The target is a peptidase C51 domain-containing protein from Archangiaceae, and the sequence used may be just one domain of it. Its binding site is made mostly of loops, with a few helical residues.

Target sequence: MALSLLSLSLAVTGCGGVEQEDMASEQQLSNEDQAAHADHGHEQDIGTTESAVCGNCDNCVLHARCRQPNLPYGLTYWSEKAAIANSNHAHAGCVALIPTGSAYGHVAYVESVDRTVSPWRVSLREANWQPNTCSGRTGTKDGLGIWNYWCPAGSHTSNCAGPM

Starting minibinder, 74 residues: NKEERRYYNREIKKYHELALKNPALLKALKDPKLRKKYPDVFDGGFSSLKEAKEALKEMKKTAKKVKKEQAKQQ

A model of the two together, with the target as the first chain:
Amino acid sequence: MALSLLSLSLAVTGCGGVEQEDMASEQQLSNEDQAAHADHGHEQDIGTTESAVCGNCDNCVLHARCRQPNLPYGLTYWSEKAAIANSNHAHAGCVALIPTGSAYGHVAYVESVDRTVSPWRVSLREANWQPNTCSGRTGTKDGLGIWNYWCPAGSHTSNCAGPM
Amino acid sequence: NKEERRYYNREIKKYHELALKNPALLKALKDPKLRKKYPDVFDGGFSSLKEAKEALKEMKKTAKKVKKEQAKQQ
């Protein structure tokens, strides 16, 4: 029940982005879309080097898998996304698992982690956080709405210390 | 052809939303053979319009079958 109130502010879905304005169609609306990354200049631009490599801007899971090929399959619903969680620590190469208040949730590739500040700052690359757009966001785990992570095998190092 | 992609994304999503409200449909759409045949669709997308069209047809067929079965019992 309490999550229902958050769904209004998170009306953007995962694979179709985040549930934001259309609960039935799950349009796409970034959760307080922070679009704070420098990638604004190349959103929707598929011709750049980074955009050409991963140009799925209409599906968060396909985009994340383009960047992280080891991402497990079968991630339509939030319950399926949540079930793959295996780390509460961010590492570059992980996939952030983000509840949106919808039944789909969202995933985003972790491009980098700044461990020089507390809490750590995580930089994401993602699709469909804004409708049909490839973008990036930078923030804390909580500020980005990250519930947990899926990380490929071998991601943990001695650098896992600190407030995440 | 971004407009066509949006159309199929919306149509396929409708069946995922129906499945969230209908446990029998959800179970039918979680069939491993179906998901292996259309892996991107069951990650909420598709790699090609051909994949989307074929998967949508299968999802419609599955939903109709489940709906008929439920009408006989409920």

In the starting model, the binder's first helix met target Asp58, Tyr77 and Tyr104, while its fourth helix lay against target Val61, Leu62, Arg65 and the loop from Tyr73 to Thr76. All structures and binding effects here, however plausible, were computed rather than measured.

Each mutant added two binder mutations to the best design so far. Residues below belong to the binder unless identified as the target's.

## Mutant 1

Carrying p.Lys30Tyr and p.Asp40Met, the binder was impaired in predicted binding relative to the start. Lys30 in helix 2 had grazed target Glu80, and Asp40 in helix 4 had rested against target Leu62. Both charges gave way to more hydrophobic side chains, but the mutant could not be placed reliably, so its contacts were unknown. Neither mutation was kept.

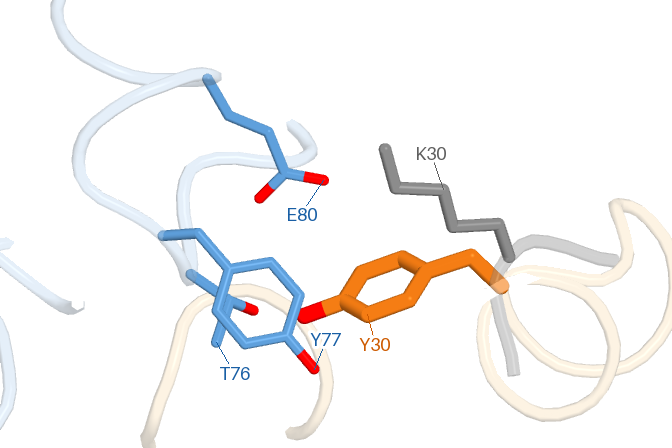
The p.Lys30Tyr mutation laid onto the earlier pose, with the old side chain gray, the new one orange, and target Thr76, Tyr77 and Glu80 blue. Only one of the repeated predictions is pictured each time, with dashes for its possible hydrogen bonds; some don't hold up in repeat predictions, and the text doesn't count them.

## Mutant 2

With p.Arg5Met and p.Phe46Gln, the binder underperformed the starting design in the predictions and was set aside. Arg5 in helix 1 had formed a salt bridge with target Asp58, while loop residue Phe46 had only brushed target Leu62. No dependable pose emerged, but methionine cannot form that bridge, a plausible cost.

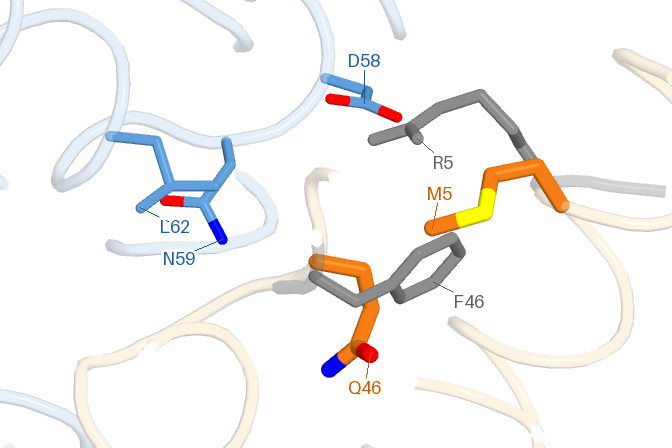
Overlay of p.Phe46Gln and p.Arg5Met with target Asp58, Asn59 and Leu62.

## Mutant 3

After p.Arg35Tyr and p.Asp43Trp, the binder was expected to bind more loosely, and the starting design stayed. Arg35 in helix 3 had paired with target Glu80. Asp43 in helix 4 had touched target Val61, formed a salt bridge with target Arg65 and hydrogen-bonded to the backbone of target Gly74 and Leu75. The new pose was uncertain, but neutral aromatic rings could replace neither charge pair.

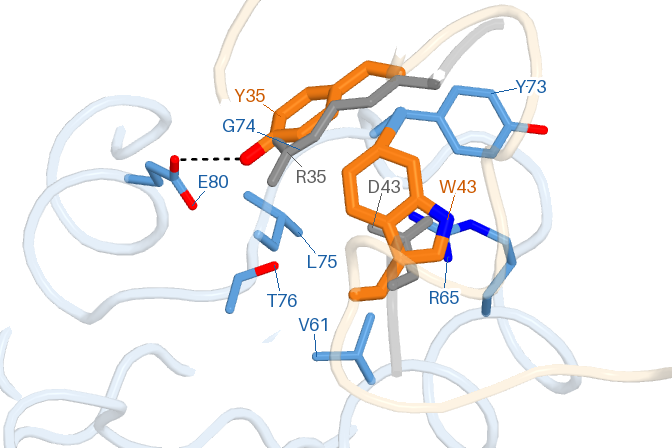
Close-up of p.Asp43Trp and p.Arg35Tyr with target Arg65, Gly74, Leu75 and Glu80.

## Mutant 4

Predicted binding strength with p.Ala19Tyr and p.Leu20Thr seemed lower than at the start, and both were dropped. In helix 1, Ala19 had skimmed target Tyr77, and Leu20 had nestled against target Tyr77 and Ala103. Shorter, polar threonine may have covered this patch poorly, or tyrosine may have crowded it. There was no trustworthy pose to decide between these.

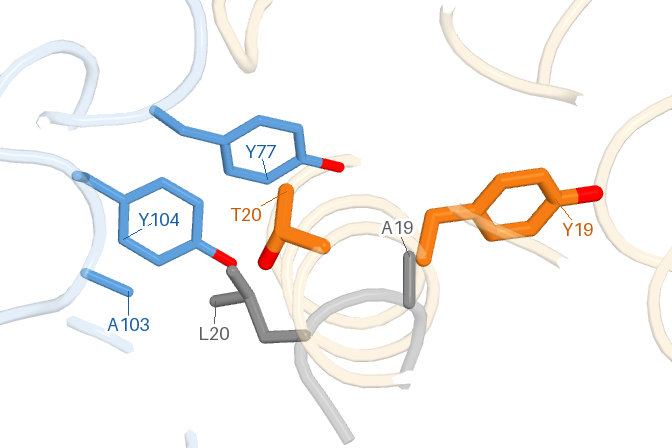
Overlay of p.Leu20Thr and p.Ala19Tyr with target Tyr77, Ala103 and Tyr104.

## Mutant 5

Together, p.Lys13Asn and p.Arg35Tyr made a looser predicted binder than the starting design, which was retained. Lys13 in helix 1 had lain against target Tyr104 and held target Glu26 by a salt bridge and a hydrogen bond to its backbone. Arg35 had bridged to target Glu80. Removing both positive charges probably hurt, although the mutant's placement was unresolved.

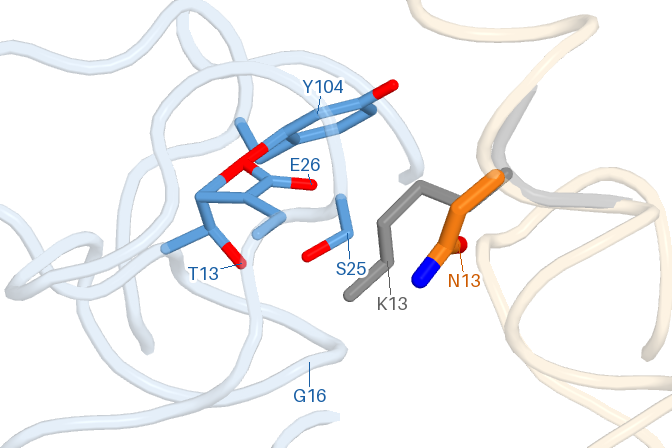
Overlay of p.Lys13Asn with target Ser25, Glu26 and Tyr104.

## Mutant 6

Carrying p.Asn9Lys and p.Glu17Asp, the binder was greatly improved in predicted binding over the start. In helix 1, Asn9 had hydrogen-bonded to target Asp58. Lys9 formed a salt bridge with that residue and hydrogen bonds to its backbone and to target Asn132. Glu17 had leaned on target Ala24 and Tyr104, whereas Asp17 hydrogen-bonded to that tyrosine through both backbone and side chain.

Lysine plausibly supplied reach and complementary charge, and aspartate a better-placed carboxylate, but the pose shifted and neither mutation was tested alone. Both entered the best design so far.

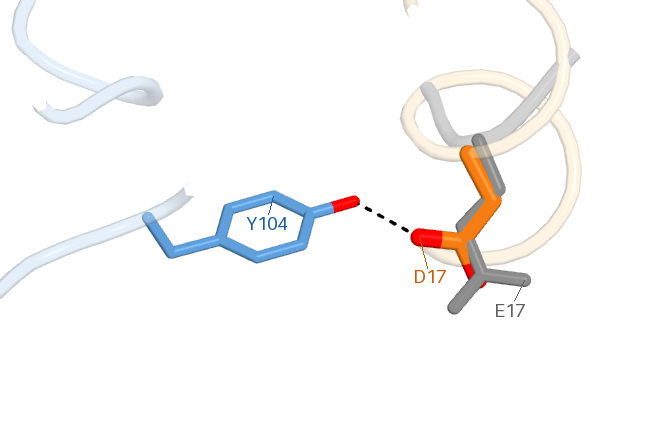
Overlay of p.Glu17Asp with target Tyr104.

## Mutant 7

With p.Ala19Trp and p.Asp43Val, the binder fell far short of the best design so far in the predictions and was discarded. Tryptophan added bulk where Ala19 had just reached target Tyr77. Valine lacks the carboxylate with which Asp43 had held target Arg65 and the nearby loop backbone. Either could have contributed, and no reliable pose was found.

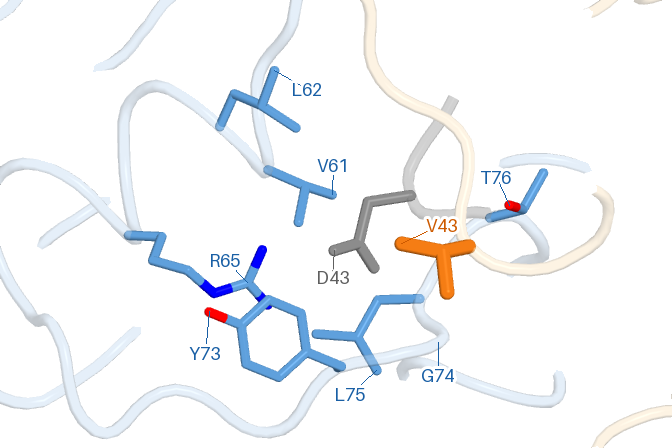
Overlay of p.Asp43Val with target Val61, Arg65, Gly74 and Leu75.

## Mutant 8

After p.Leu26Ile and p.Asp43Asn, the binder was expected to bind far more loosely, so neither was kept. Leu26 in helix 2 had sat against target Tyr77, and Asp43 had paired with target Arg65. Asparagine keeps aspartate's size without its charge, suggesting that the charge mattered. However, isoleucine's different branching could also have hurt, and the new contacts were undetermined.

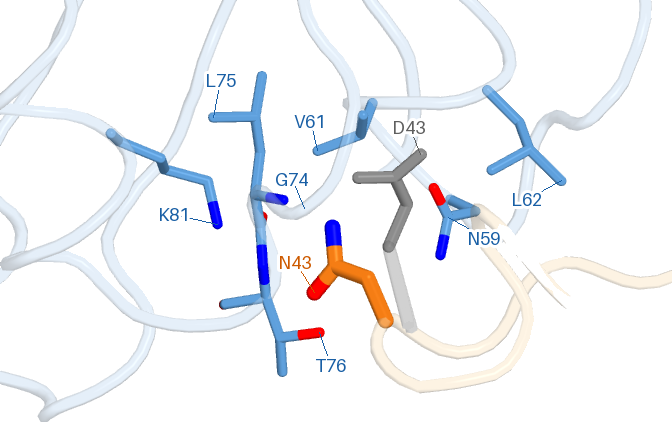
Overlay of p.Asp43Asn with target Val61, Gly74, Leu75 and Thr76.

## Mutant 9

Computed binding strength with p.Lys2Glu and p.Glu69Gln seemed higher than for the best design so far, and both were carried forward. Neither position, in helices 1 and 5 respectively, touched the target steadily before or after. The pose shifted, but the contacts did not explain the gain.

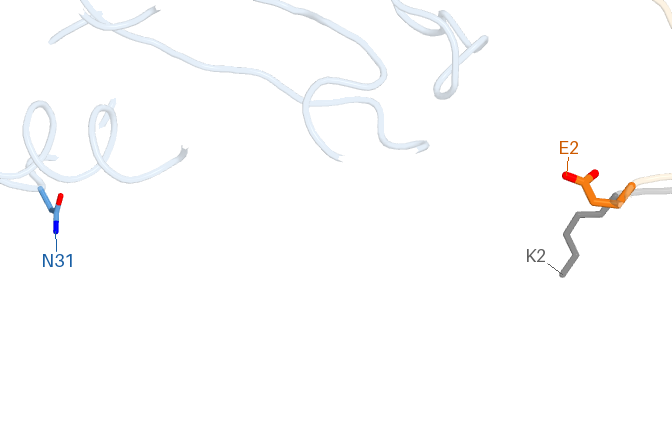
Close-up of p.Lys2Glu with target Asn31.

## Mutant 10

The pair p.Arg5Lys and p.Lys30Tyr made a much looser predicted binder than the best design so far and was dropped. Lysine kept the charge with which Arg5 had engaged target Asp58, but has less reach and fewer hydrogen-bond donors. Tyrosine removed a positive charge near target Glu80. Without a credible pose, either explanation remained tentative.

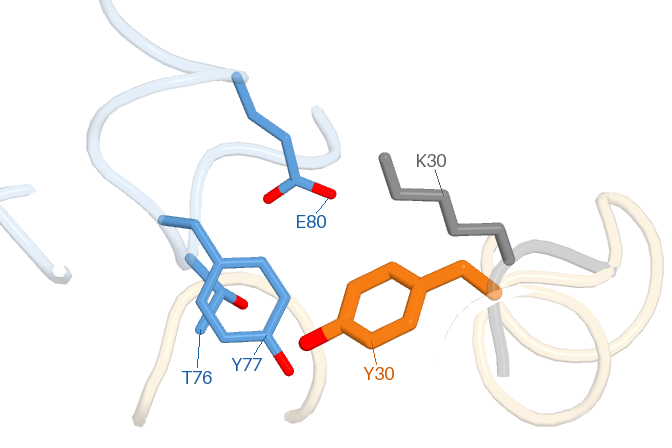
Overlay of p.Lys30Tyr with target Thr76, Tyr77 and Glu80.

## Mutant 11

Carrying p.His16Val and p.Asp43Gln, the binder was severely impaired in modelled binding, and the best design so far stood. His16 in helix 1 had fitted against target Thr76, Tyr77 and Tyr104, hydrogen-bonding to target Tyr77. Valine offers neither a ring nor a polar side chain, and glutamine cannot replace the salt bridge from Asp43 to target Arg65. Both may have mattered, though the new arrangement was unclear.

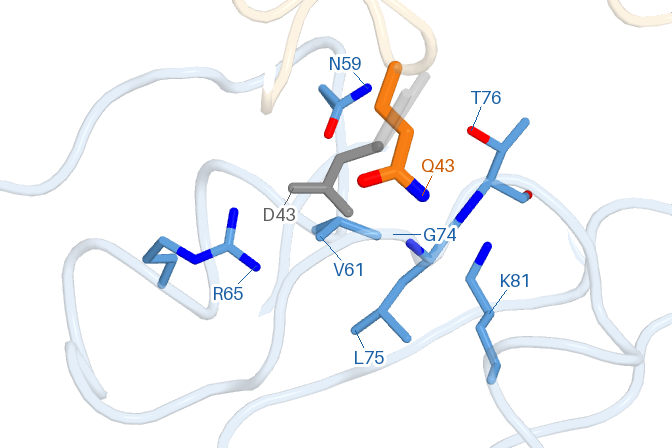
Overlay of p.Asp43Gln with target Arg65, Gly74, Leu75 and Thr76.

## Mutant 12

With p.Leu26Met and p.Gly44Arg, the binder greatly underperformed the best design so far in the predictions and was not kept. Met26 preserved leucine's contact with target Tyr77. The backbone of loop residue Gly44 had hydrogen-bonded to target Asn59 and Thr76; Arg44 kept only the first bond and lay against target Thr76 and Tyr104.

As the pose moved, Asp43 gained a backbone hydrogen bond to target Asn59, but Phe42 lost one to target Leu75. A long side chain in place of glycine may have disturbed the close backbone fit.

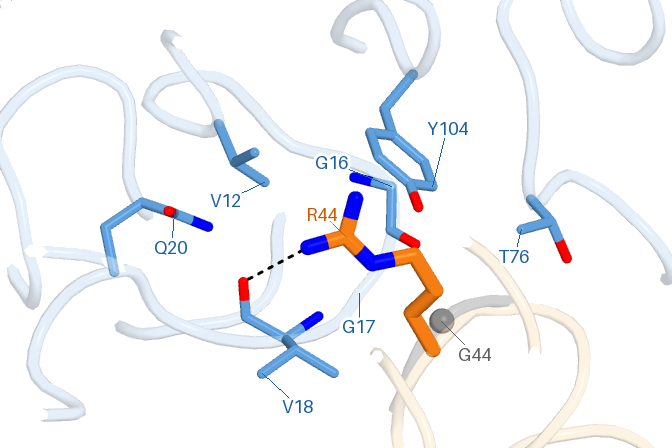
Overlay of p.Gly44Arg with target Gly17, Thr76 and Tyr104.

## Mutant 13

After p.Asp17Lys and p.Thr62Ile, the binder was expected to bind much more loosely, and both were discarded. Lys17 lost aspartate's hydrogen bonds to target Tyr104 and scarcely reached it. In the altered pose, His16 also left that tyrosine, although Lys13 gained a salt bridge with target Asp22. Position 62 in helix 5 made no steady contact either way, so position 17 seemed the likelier cause.

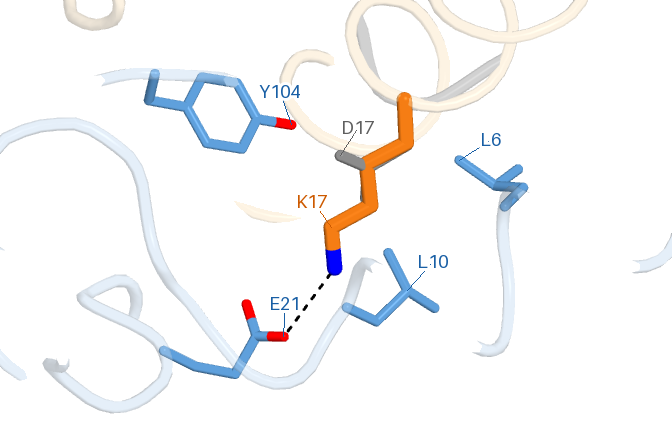
Overlay of p.Asp17Lys with target Glu21 and Tyr104.

## Mutant 14

Predicted binding strength with p.Arg35Met and p.Phe42Tyr seemed lower than for the best design so far, which stayed. Met35 gave up the salt bridge to target Glu80 and merely brushed target Gly74. In helix 4, Tyr42 kept a backbone hydrogen bond to target Thr76 but lost the backbone-to-backbone pairing with target Leu75 and Thr76.

The pose shifted, costing hydrogen bonds from His16 to target Tyr77 and from Gly44 to target Thr76. A new one from Lys9 to the backbone of target Asp58 apparently did not compensate.

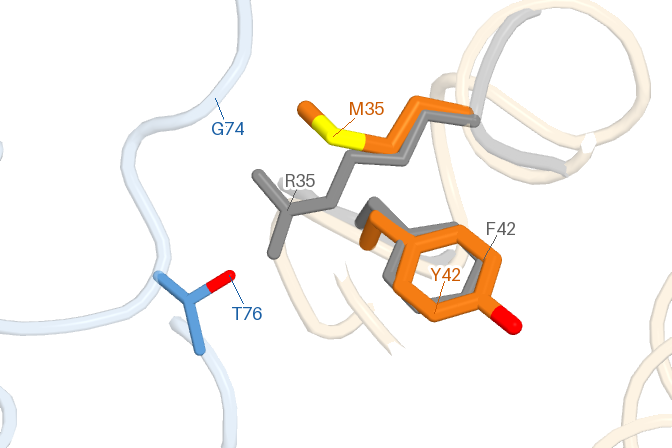
Overlay of p.Phe42Tyr and p.Arg35Met with target Gly74 and Thr76.

## Mutant 15

Together, p.His16Met and p.Asp40Tyr made a far looser predicted binder than the best design so far and were rejected. Met16 still touched target Thr76 and kept its backbone hydrogen bond to target Tyr77, but lost histidine's side-chain hydrogen bond and packing against both target tyrosines. Position 40 switched from target Leu62 to target Tyr73.

The repositioned binder gained hydrogen bonds at Arg35 and Asp43, while Arg5 lost its bridge to target Asp58 and Gly44 its bond to target Thr76. Histidine's flat, polar ring may suit this aromatic patch better than a flexible chain.

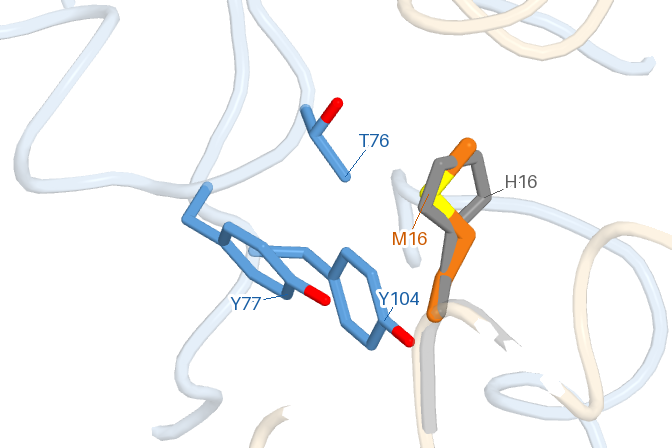
Overlay of p.His16Met with target Thr76, Tyr77 and Tyr104.

## Mutant 16

Carrying p.Lys9Arg and p.Val41Phe, the binder was greatly impaired in computed binding, leaving the best design so far in place. Arg9 kept the salt bridge to target Asp58 and added a hydrogen bond to target Asn56. Phe41 in helix 4 lost valine's faint contact with target Thr76.

Lys30 and Asp43 gained contacts, but Arg5 lost its salt bridge, and His16 and Phe42 lost backbone hydrogen bonds to target Tyr77 and Leu75, respectively. Either larger side chain may have pushed the binder into a poorer pose.

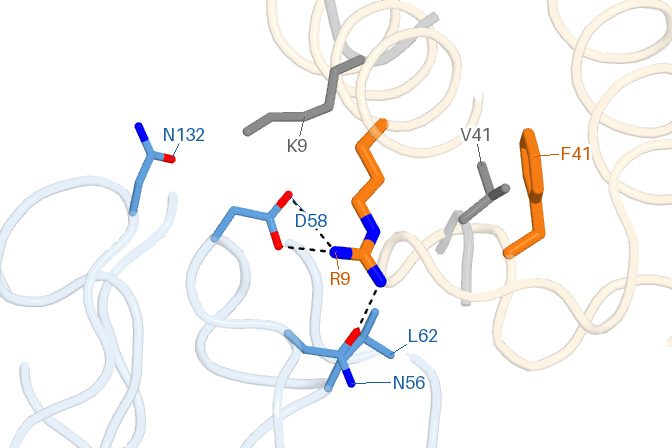
Close-up of p.Lys9Arg and p.Val41Phe with target Asn56, Asp58, Leu62 and Asn132.

## Mutant 17

With p.Lys30Leu and p.Asp43Tyr, the binder was predicted to trail the best design so far by a wide margin and was dropped. Leucine removed the charge near target Glu80, and tyrosine put a bulky ring where a small carboxylate had engaged target Arg65, Gly74 and Leu75. The latter seemed more disruptive, though no convincing pose was available to check.

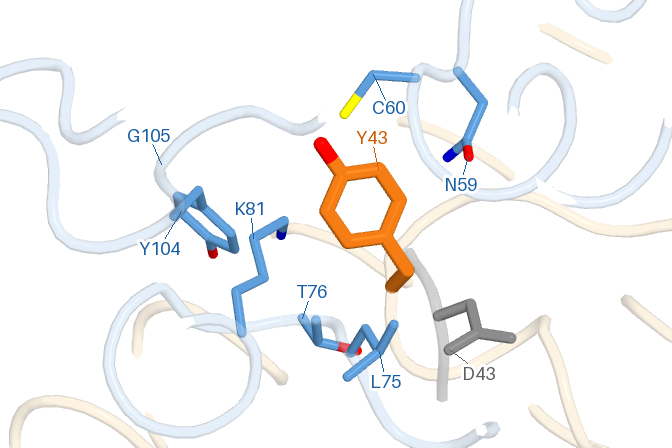
Overlay of p.Asp43Tyr with target Asn59, Leu75 and Thr76.

## Mutant 18

After p.Leu29Phe and p.Lys67Leu, the binder was expected to bind tighter than the best design so far, and both were kept. Leu29 in helix 2 had made no steady contact, whereas Phe29 lightly touched target Tyr77. Position 67 in helix 5 stayed out of the interface, and His16 lost its backbone hydrogen bond to target Tyr77. The added ring might have extended the hydrophobic cover there, but the contacts did not clearly explain the gain.

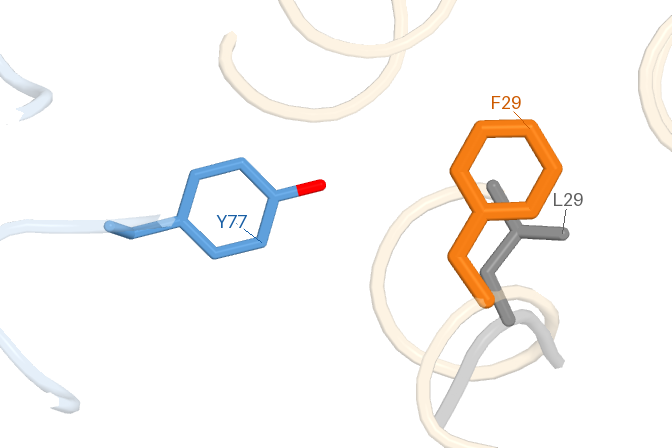
Close-up of p.Leu29Phe with target Tyr77.

## The resulting design

Mutant 18 was the best overall, combining p.Lys2Glu, p.Asn9Lys, p.Glu17Asp, p.Leu29Phe, p.Lys67Leu and p.Glu69Gln. Its predicted binding was far better than the starting design's, and its interface was modelled with confidence.

Final sequence: NEEERRYYKREIKKYHDLALKNPALLKAFKDPKLRKKYPDVFDGGFSSLKEAKEALKEMKKTAKKVLKQQAKQQ

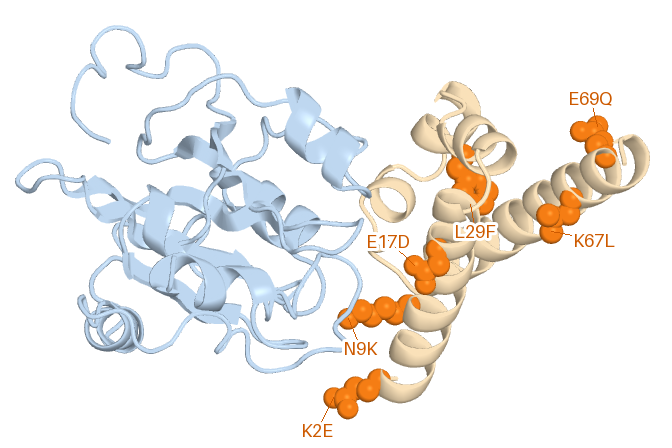
The whole final complex, with the target pale blue, the binder pale orange and side chains that differ from the start as orange spheres.

## What the predictions favored

Because mutations came in pairs, preferences at single positions are inferences. Along helix 1, the predictions favored positive Arg5 for target Asp58 and Lys9 within reach of target Asn132. They also favored the polar ring of His16 against target Thr76, Tyr77 and Tyr104, and the short acid Asp17 hydrogen-bonded to target Tyr104. Hydrophobic Leu20 and Leu26 covered target Tyr77, with Phe29 at its edge.

Further along, they favored positive Arg35 opposite target Glu80, with Pro39 and Asp40 resting on target Tyr73 and Leu62. The small carboxylate of Asp43 held target Arg65 and the backbone of target Gly74 and Leu75, flanked by backbone hydrogen bonds from Phe42 and Gly44.

The predictions argued against replacing Asp43, since every mutant that did so fared worse and lacked a reliable pose. They also discouraged nonpolar chains at position 16, charge reversal at 17, loss of positive charge at 30 or 35, and added bulk at 19, 41 or 44. Even exchanges between lysine and arginine at positions 5 and 9 accompanied large predicted losses, so matching charge alone should not be assumed safe.